User: An arginine juts from a strand at the binding site of this cupin type-1 domain-containing protein, from an Acidobacteriota bacterium. I have a 65-residue minibinder to swap residues in.

Target: MVVGVCNVAVFGQRTTGGAGTVIRRQAPTDKAVDFSQSDLNAEFQEMATKKIATVRLLEGGAYNVNIRRLEGAETALVHGKKTDVWVVREGEGTLVTGGELVDPRKGAEEGDASGSSIRGGQSRPIKVGDVVFIPAGVPHGVREVKGHIVFLNIRFDTK

Starting binder: GPTPAERREIERQLREVRRARQKFRRQFLKKIRPNEGRVSGSQERYFDRTQAEFNATRYELLALL

Predicted starting complex, target first:
């Protein structure tokens, strides 16, 4: 092995997959809930400080409202029965959609899978204010992040 | 399609699944509250797989309507 490149040691730090998840509460069925801008900003700050990658603000089973924070590439995903809507709140990154998952591993729900990458697909930059719609069955993942990206991730059954 | 009696029974079972799922989520959230809602990887996988099982049962019942 040729040893002389300092960058090899940096690869010990994980940017996705190793960060924690927090589940806040069950989604109510009999009243509306809102999250003010200050509520959301407080969550973003806590996620940065405590290295939390995912906050599930409301967990409803068939739907959930989440915040995702990434500092690098993530595992590519496909959801068998759920559609994602993202709203980018901080930072920017490169989103890949479509194509085929590489090295697929089954997930929790029928049709769910994760992959190490996506072969093919379409890449596009996403940044603050962008809205992304990803229907069930479409592979997706953030491939590249400069600094960090925070997005709201509303996920719901459509199958 | 189902007879009126069969529809009533399917709808009853759908209500029971919904109640059981809500109870599961409530109990799970109580368990993680002392850790401020943080879940381990294995806890998250268990939660997600149990939710998927409830969904599968729900879809099987809906398909009968």
């Amino acid at each position: 092995m040729v040893v002389g490149v300092c960058n090899v040691a940096v690869f010990g730090q994980r940017t996705t997959g190793g960060a924690g998840t927090v589940i806040r509460r069950q989604a109510p069925t009999d009243k509306a809930v809102d999250f003010s801008q200050s509520d959301l900003n407080a969550e973003f700050q806590e996620m940065a400080t405590k290295k939390i990658a995912t906050v599930r603000l409301l967990e409803g089973g068939a739907y959930n409202v989440n915040i995702r924070r990434l500092e690098g590439a993530e595992t590519a995903l496909v959801h068998g029965k759920k559609t994602d809507v993202w709203v980018v709140r901080e930072g920017e990154g490169t989103l890949v959609t479509g194509g085929e998952l590489v090295d697929p591993r089954k997930g929790a729900e029928e049709g769910d899978a994760s992959g190490s990458s996506i072969r093919g697909g379409q890449s596009r930059p996403i940044k603050v204010g962008d809205v992304v719609f990803i229907p069930a069955g479409v592979p997706h993942g953030v491939r590249e992040v400069k600094g960090h990206i925070v997005f709201l991730n509303i996920r719901f059954d459509t199958k | 399609g189902p007879t009126p009696a069969e529809r009533r029974e399917i709808e009853r079972q759908l209500r029971e699944v919904r109640r059981a799922r809500q109870k599961f989520r409530r109990q799970f959230l109580k368990k993680i509250r002392p850790n401020e809602g943080r879940v381990s990887g294995s806890q998250e996988r268990y939660f997600d797989r149990t939710q998927a099982e409830f969904n599968a049962t729900r879809y099987e019942l809906l398909a009968l309507l």

Model: Two binder helices and their connecting loop face that site. All structures and binding effects here are computed, not measured, and may be mistaken.

User: Binder F47, in the second helix, rests against target I23 and E59. True or false: F to Y at position 47 weakens predicted binding.

Model: False; it barely shifts. The hydroxyl hydrogen-bonds to target E59, but the ring leaves I23, perhaps an even trade. F47 stays.

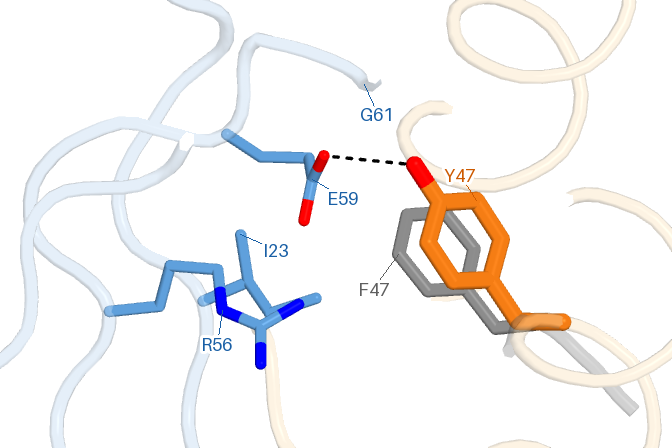
F to Y at position 47 near target I23 and E59, with the old side chain gray, the new orange and target residues blue. These views use one predicted model apiece and draw its polar contacts as dashes; the text goes by what most predictions agree on, which may be fewer bonds.

User: Further along, A52 sits against target loop residues A108 and E109. Is A to S at position 52 a predicted upgrade or downgrade?

Model: A large downgrade. Serine keeps only the E109 contact. Burying a hydroxyl without a partner may be costly.

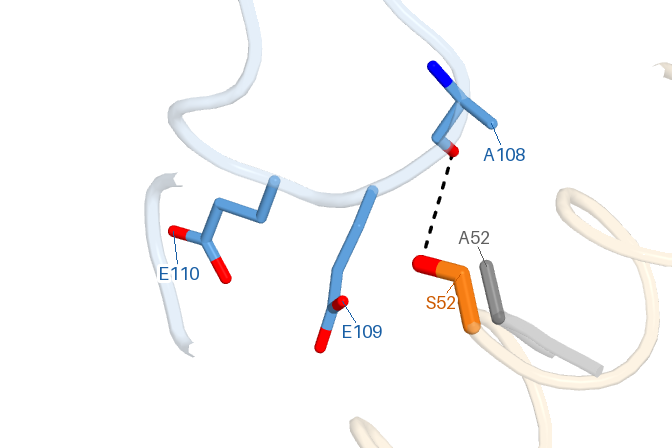
A to S at position 52, beside target A108 and E109.

User: First-helix F28 and I32 both graze target I23. Are F to Y at position 28 and I to V at position 32 together bad news for predicted binding?

Model: Yes, very bad. The binder gets no reliable placement, so there are no contacts to interpret, and neither swap can be singled out.

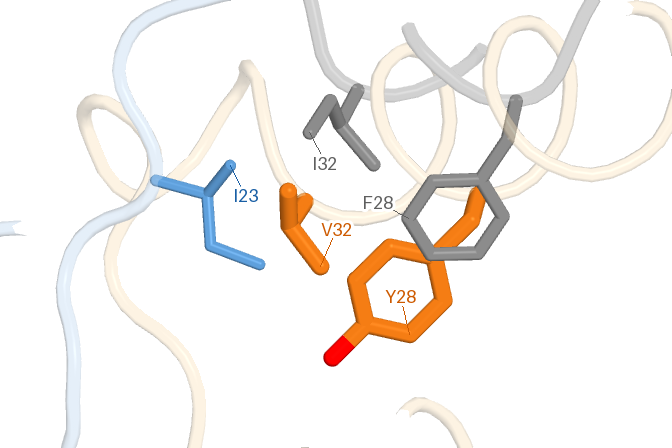
F to Y at position 28 and I to V at position 32, near target I23.

User: Binder R25, in the first helix, lies against target Q26, E59 and G60, hydrogen-bonding to Q26 and the G60 backbone. Up, down or flat: how does R to P at position 25 affect predicted binding?

Model: Flat. Proline touches only Q26 and usually strains a helix, so the arginine's bonds may be worth little. R25 stays.

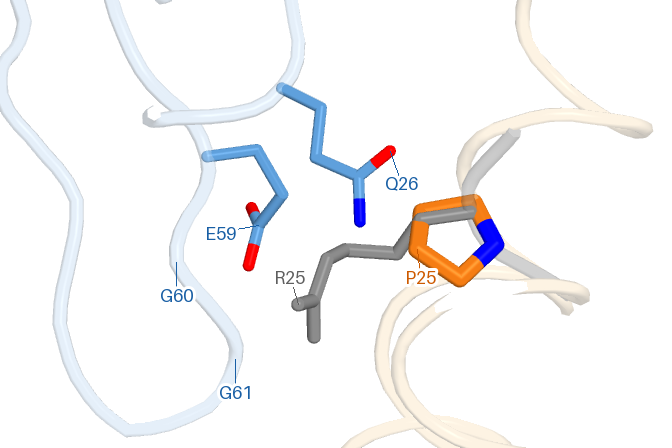
R to P at position 25, near target Q26, E59 and G60.

User: True or false: replacing that same arginine, R to Y at position 25, weakens predicted binding.

Model: False, it strengthens it, making this the best design so far. Tyrosine lies against target Q26 and E59 and hydrogen-bonds to the E59 backbone, while binder N55 gains a bond to the target's G61 backbone. A bulky, uncharged side chain may suit this patch.

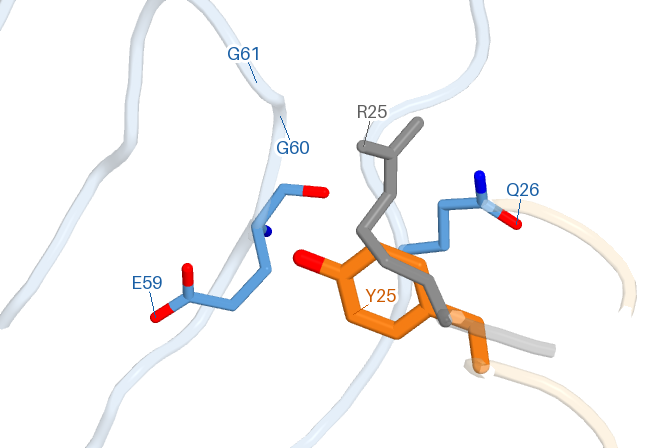
R to Y at position 25, near target Q26, E59 and G60.

User: Second-helix E44 rests on and hydrogen-bonds to target T21, and forms a salt bridge with target R56, that strand arginine. Is E to N at position 44 a predicted upgrade or downgrade?

Model: A steep downgrade. Asparagine only brushes target T21, I23 and R56, probably lacking the reach and charge to hold them.

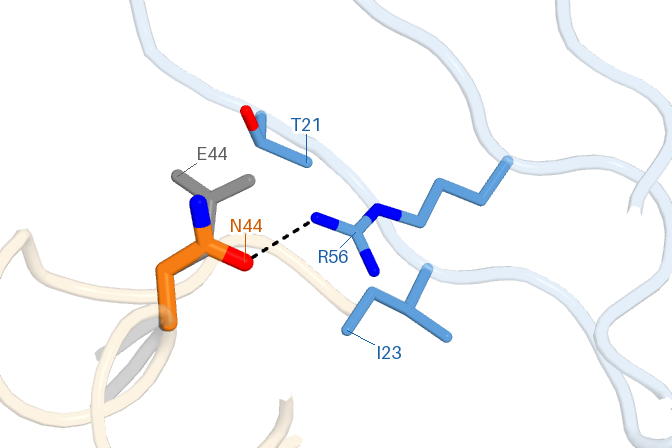
E to N at position 44, near target T21 and R56.

User: Binder R18 has no lasting target contact. Y59, in the second helix, touches target K81 and hydrogen-bonds to K82, E109 and D157. Are R to H at position 18 and Y to R at position 59 bad news in the prediction?

Model: No, good news, and both enter the best design so far. H18 just grazes target T29. R59 forms salt bridges with target E109 and D157, despite the like charge of nearby K82. Those bridges could explain the gain, though neither swap is tested alone.

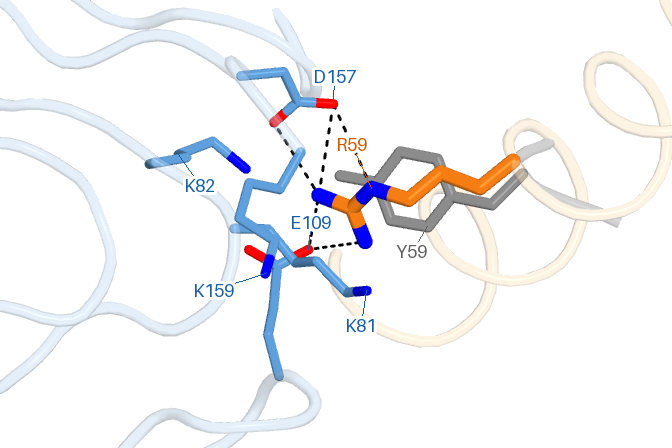
Y to R at position 59, among target K81, K82, E109 and D157.

User: Binder L29 nestles against target I23 and R25, and binder I32 brushes I23. Up, down or flat for predicted binding: L to P at position 29 with I to L at position 32?

Model: Far down, with no dependable binding arrangement. Proline may disrupt the first helix, but the leucine could share the blame.

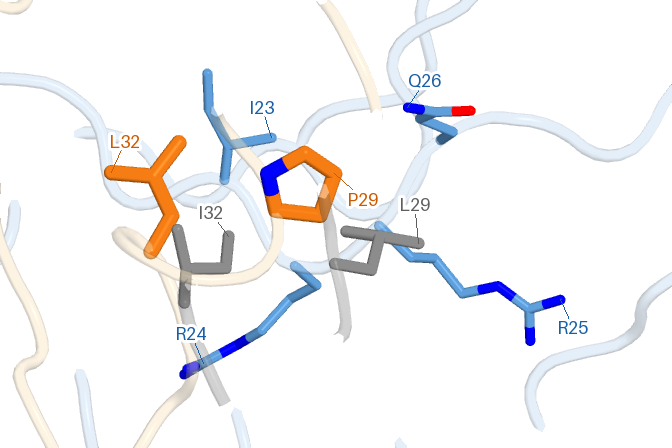
L to P at position 29 and I to L at position 32, near target I23 and R25.

User: In the binder's loop, R38 touches target V22 and hydrogen-bonds to the backbone of K50 and K51. True or false: R to Q at position 38 weakens predicted binding.

Model: False; it hardly moves. Glutamine keeps the V22 contact without those bonds, suggesting they add little. R38 stays.

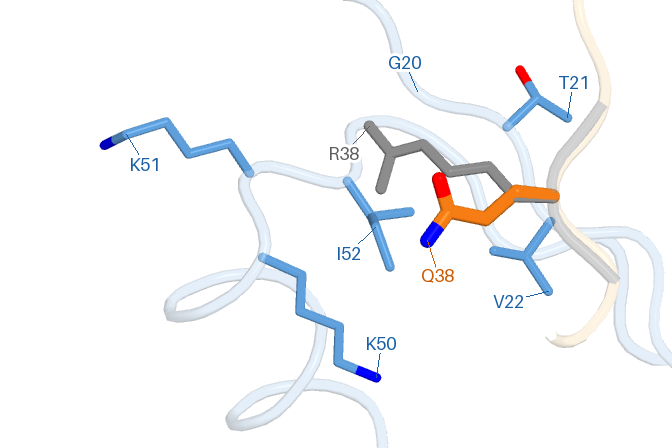
R to Q at position 38, near target V22, K50 and K51.

User: Binder E44 still holds target T21 and R56. Is E to S at position 44 a predicted upgrade or downgrade?

Model: A downgrade. Serine touches target G18 and bonds to the G17 backbone instead, and binder D48 also loses its bridge to R56. The new contacts seem a poor substitute for the charge pairs.

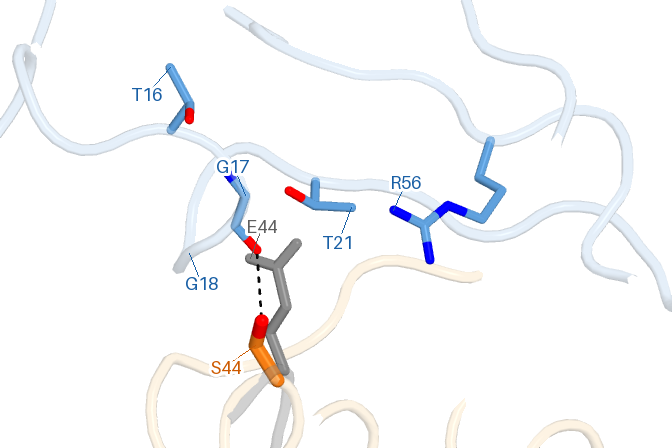
E to S at position 44, near target G17, G18, T21 and R56.

User: Loop residue E36 pairs with target K50, and binder R59 with target E109 and D157. Are E to W at position 36 and R to N at position 59 bad news for predicted binding?

Model: Yes, severely. W36 only skims target V22 and R24, and N59 skims K81. Losing the salt bridges is a plausible cause, but this design cannot apportion it between the swaps.

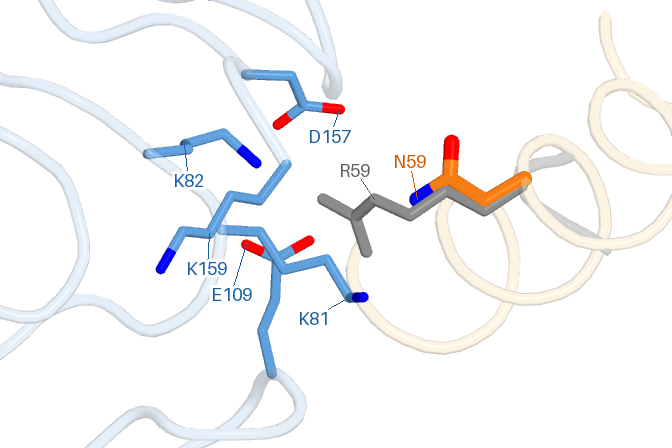
R to N at position 59, near target K81, E109 and D157.

User: Binder A52 remains against target A108 and E109. Up, down or flat: what does A to F at position 52 do to predicted binding?

Model: Down. The ring touches the same two residues, so the contacts don't explain it. Given the serine result, this spot may prefer something both small and nonpolar.

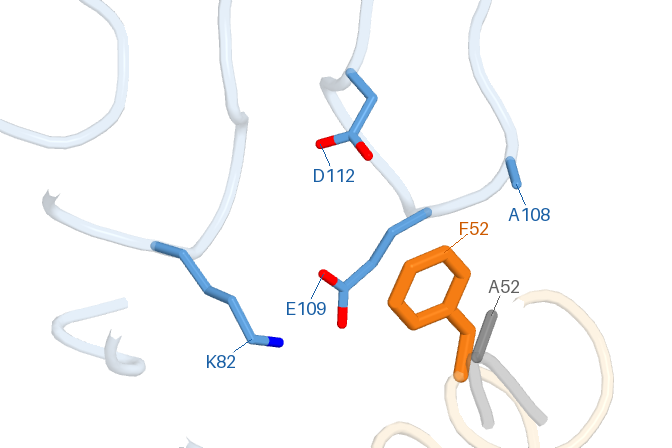
A to F at position 52, beside target A108 and E109.

User: Binder Y25 rests on target Q26 and E59, bonding to the backbone of E59 and G61. True or false: Y to I at position 25 weakens predicted binding.

Model: False, it strengthens it, and I25 joins the best design so far. Isoleucine fits against target Q26 and G60, while binder Q22 gains hydrogen bonds to Q26. Nonpolar fit seems to count for more at position 25 than side-chain hydrogen bonds.

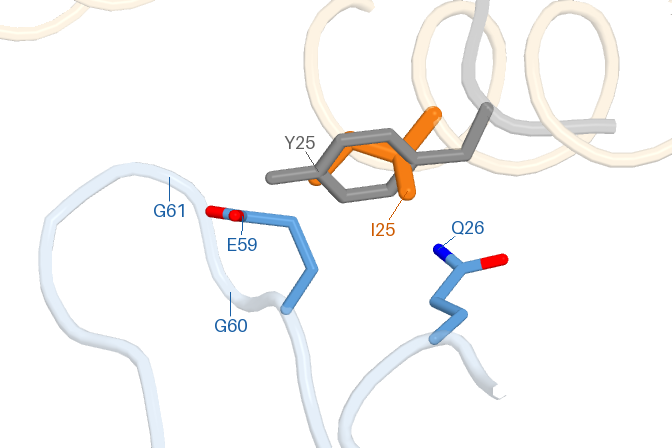
Y to I at position 25, near target Q26, E59 and G60.

User: Binder L29 now touches target I23, R25 and Q26. Is L to I at position 29 a predicted upgrade or downgrade?

Model: Neither; a sideways move. Isoleucine meets the same three residues, presumably because it is similarly sized and greasy. L29 stays.

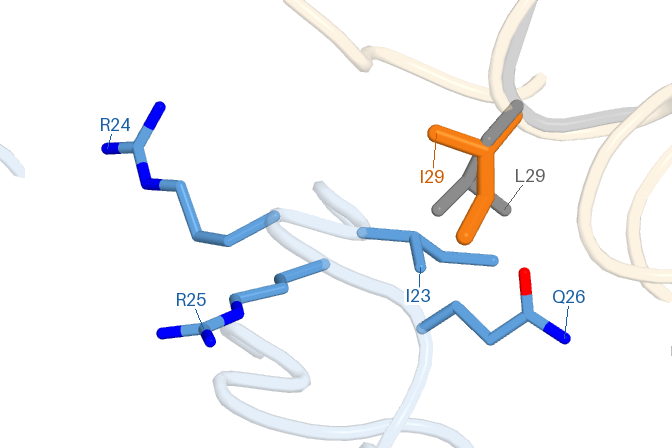
L to I at position 29, against target I23, R25 and Q26.

User: Back to binder E44 and its target partners T21 and R56. Is E to R at position 44 bad news for predicted binding?

Model: Yes. The arginine loses both partners and lands near the target's positive R14, and binder D48 lets go of R56. All three replacements suggest this position needs its negative charge.

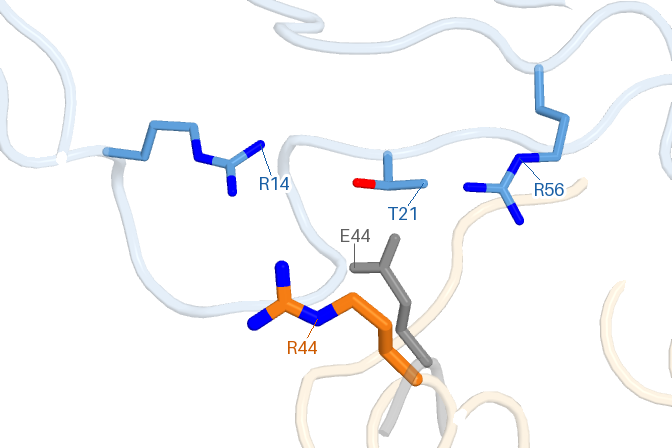
E to R at position 44, near target R14, T21 and R56.

User: Binder E36 still bridges to target K50. Up, down or flat for predicted binding: E to K at position 36?

Model: Flat, so E36 stays. Lysine loses the bridge and merely brushes target V22 and R24. That bridge looks dispensable, which points suspicion in the earlier paired design toward N59 or the tryptophan's bulk.

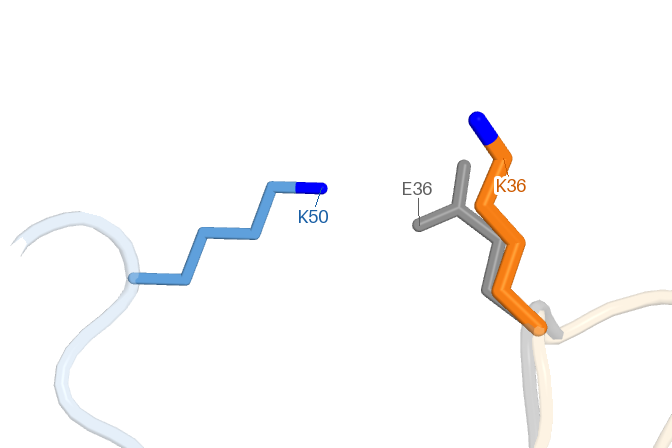
E to K at position 36, with target K50.

User: In the second helix, D48 pairs with target R56, and Q51 touches target G61. True or false: D to E at position 48 with Q to S at position 51 weakens predicted binding.

Model: True, it weakens. E48 loses the bridge and only grazes target A108, while S51 has no lasting contact. Side-chain length may matter as well as charge, but either swap could be responsible.

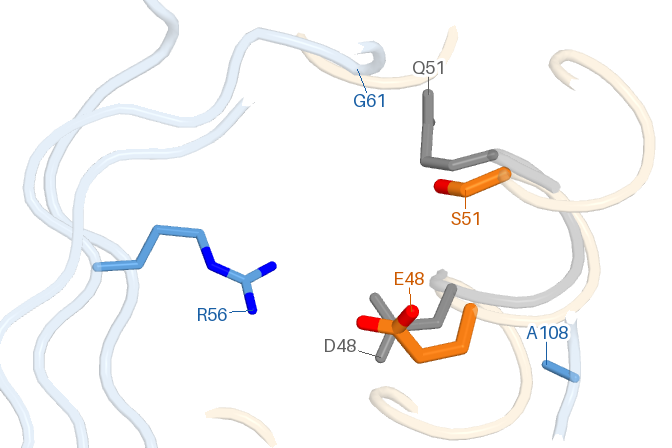
D to E at position 48 and Q to S at position 51, near target R56, G61 and A108.

User: Which design is best overall, and what does this target want?

Model: The one carrying H18, I25 and R59, predicted to bind far better than the start.

Final binder: GPTPAERREIERQLREVHRARQKFIRQFLKKIRPNEGRVSGSQERYFDRTQAEFNATRRELLALL

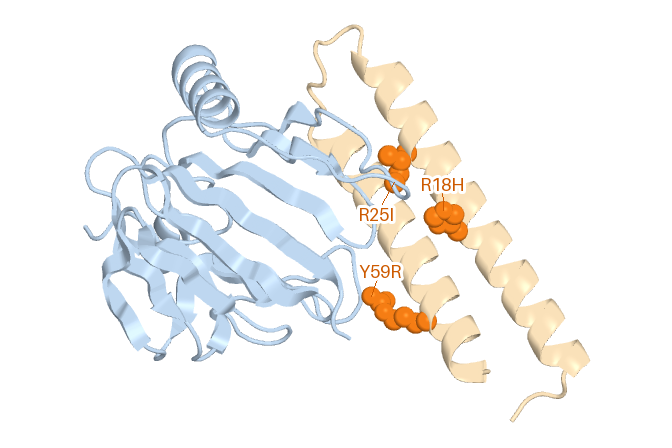
The final complex, target pale blue and binder pale orange, with side chains that differ from the start as orange spheres.

Model: The predictions favor glutamate at binder position 44, holding target T21 and R56, with D48 beside it. They favor isoleucine at 25 against target Q26 and G60, leucine or isoleucine at 29 against target I23, and alanine at 52 beside target E109. Arginine at 59 appears to suit target E109 and D157, though it is only changed alongside other swaps.

Binder G37 and V39, never varied, pair their backbones with the target strand at I23 and T21. Binder positions 36, 38 and 47 each tolerate a single swap. The predictions argue against losing the acid at 44, placing a polar or bulky residue at 52, and, less certainly, putting proline at 29 or disturbing 28 and 32 together.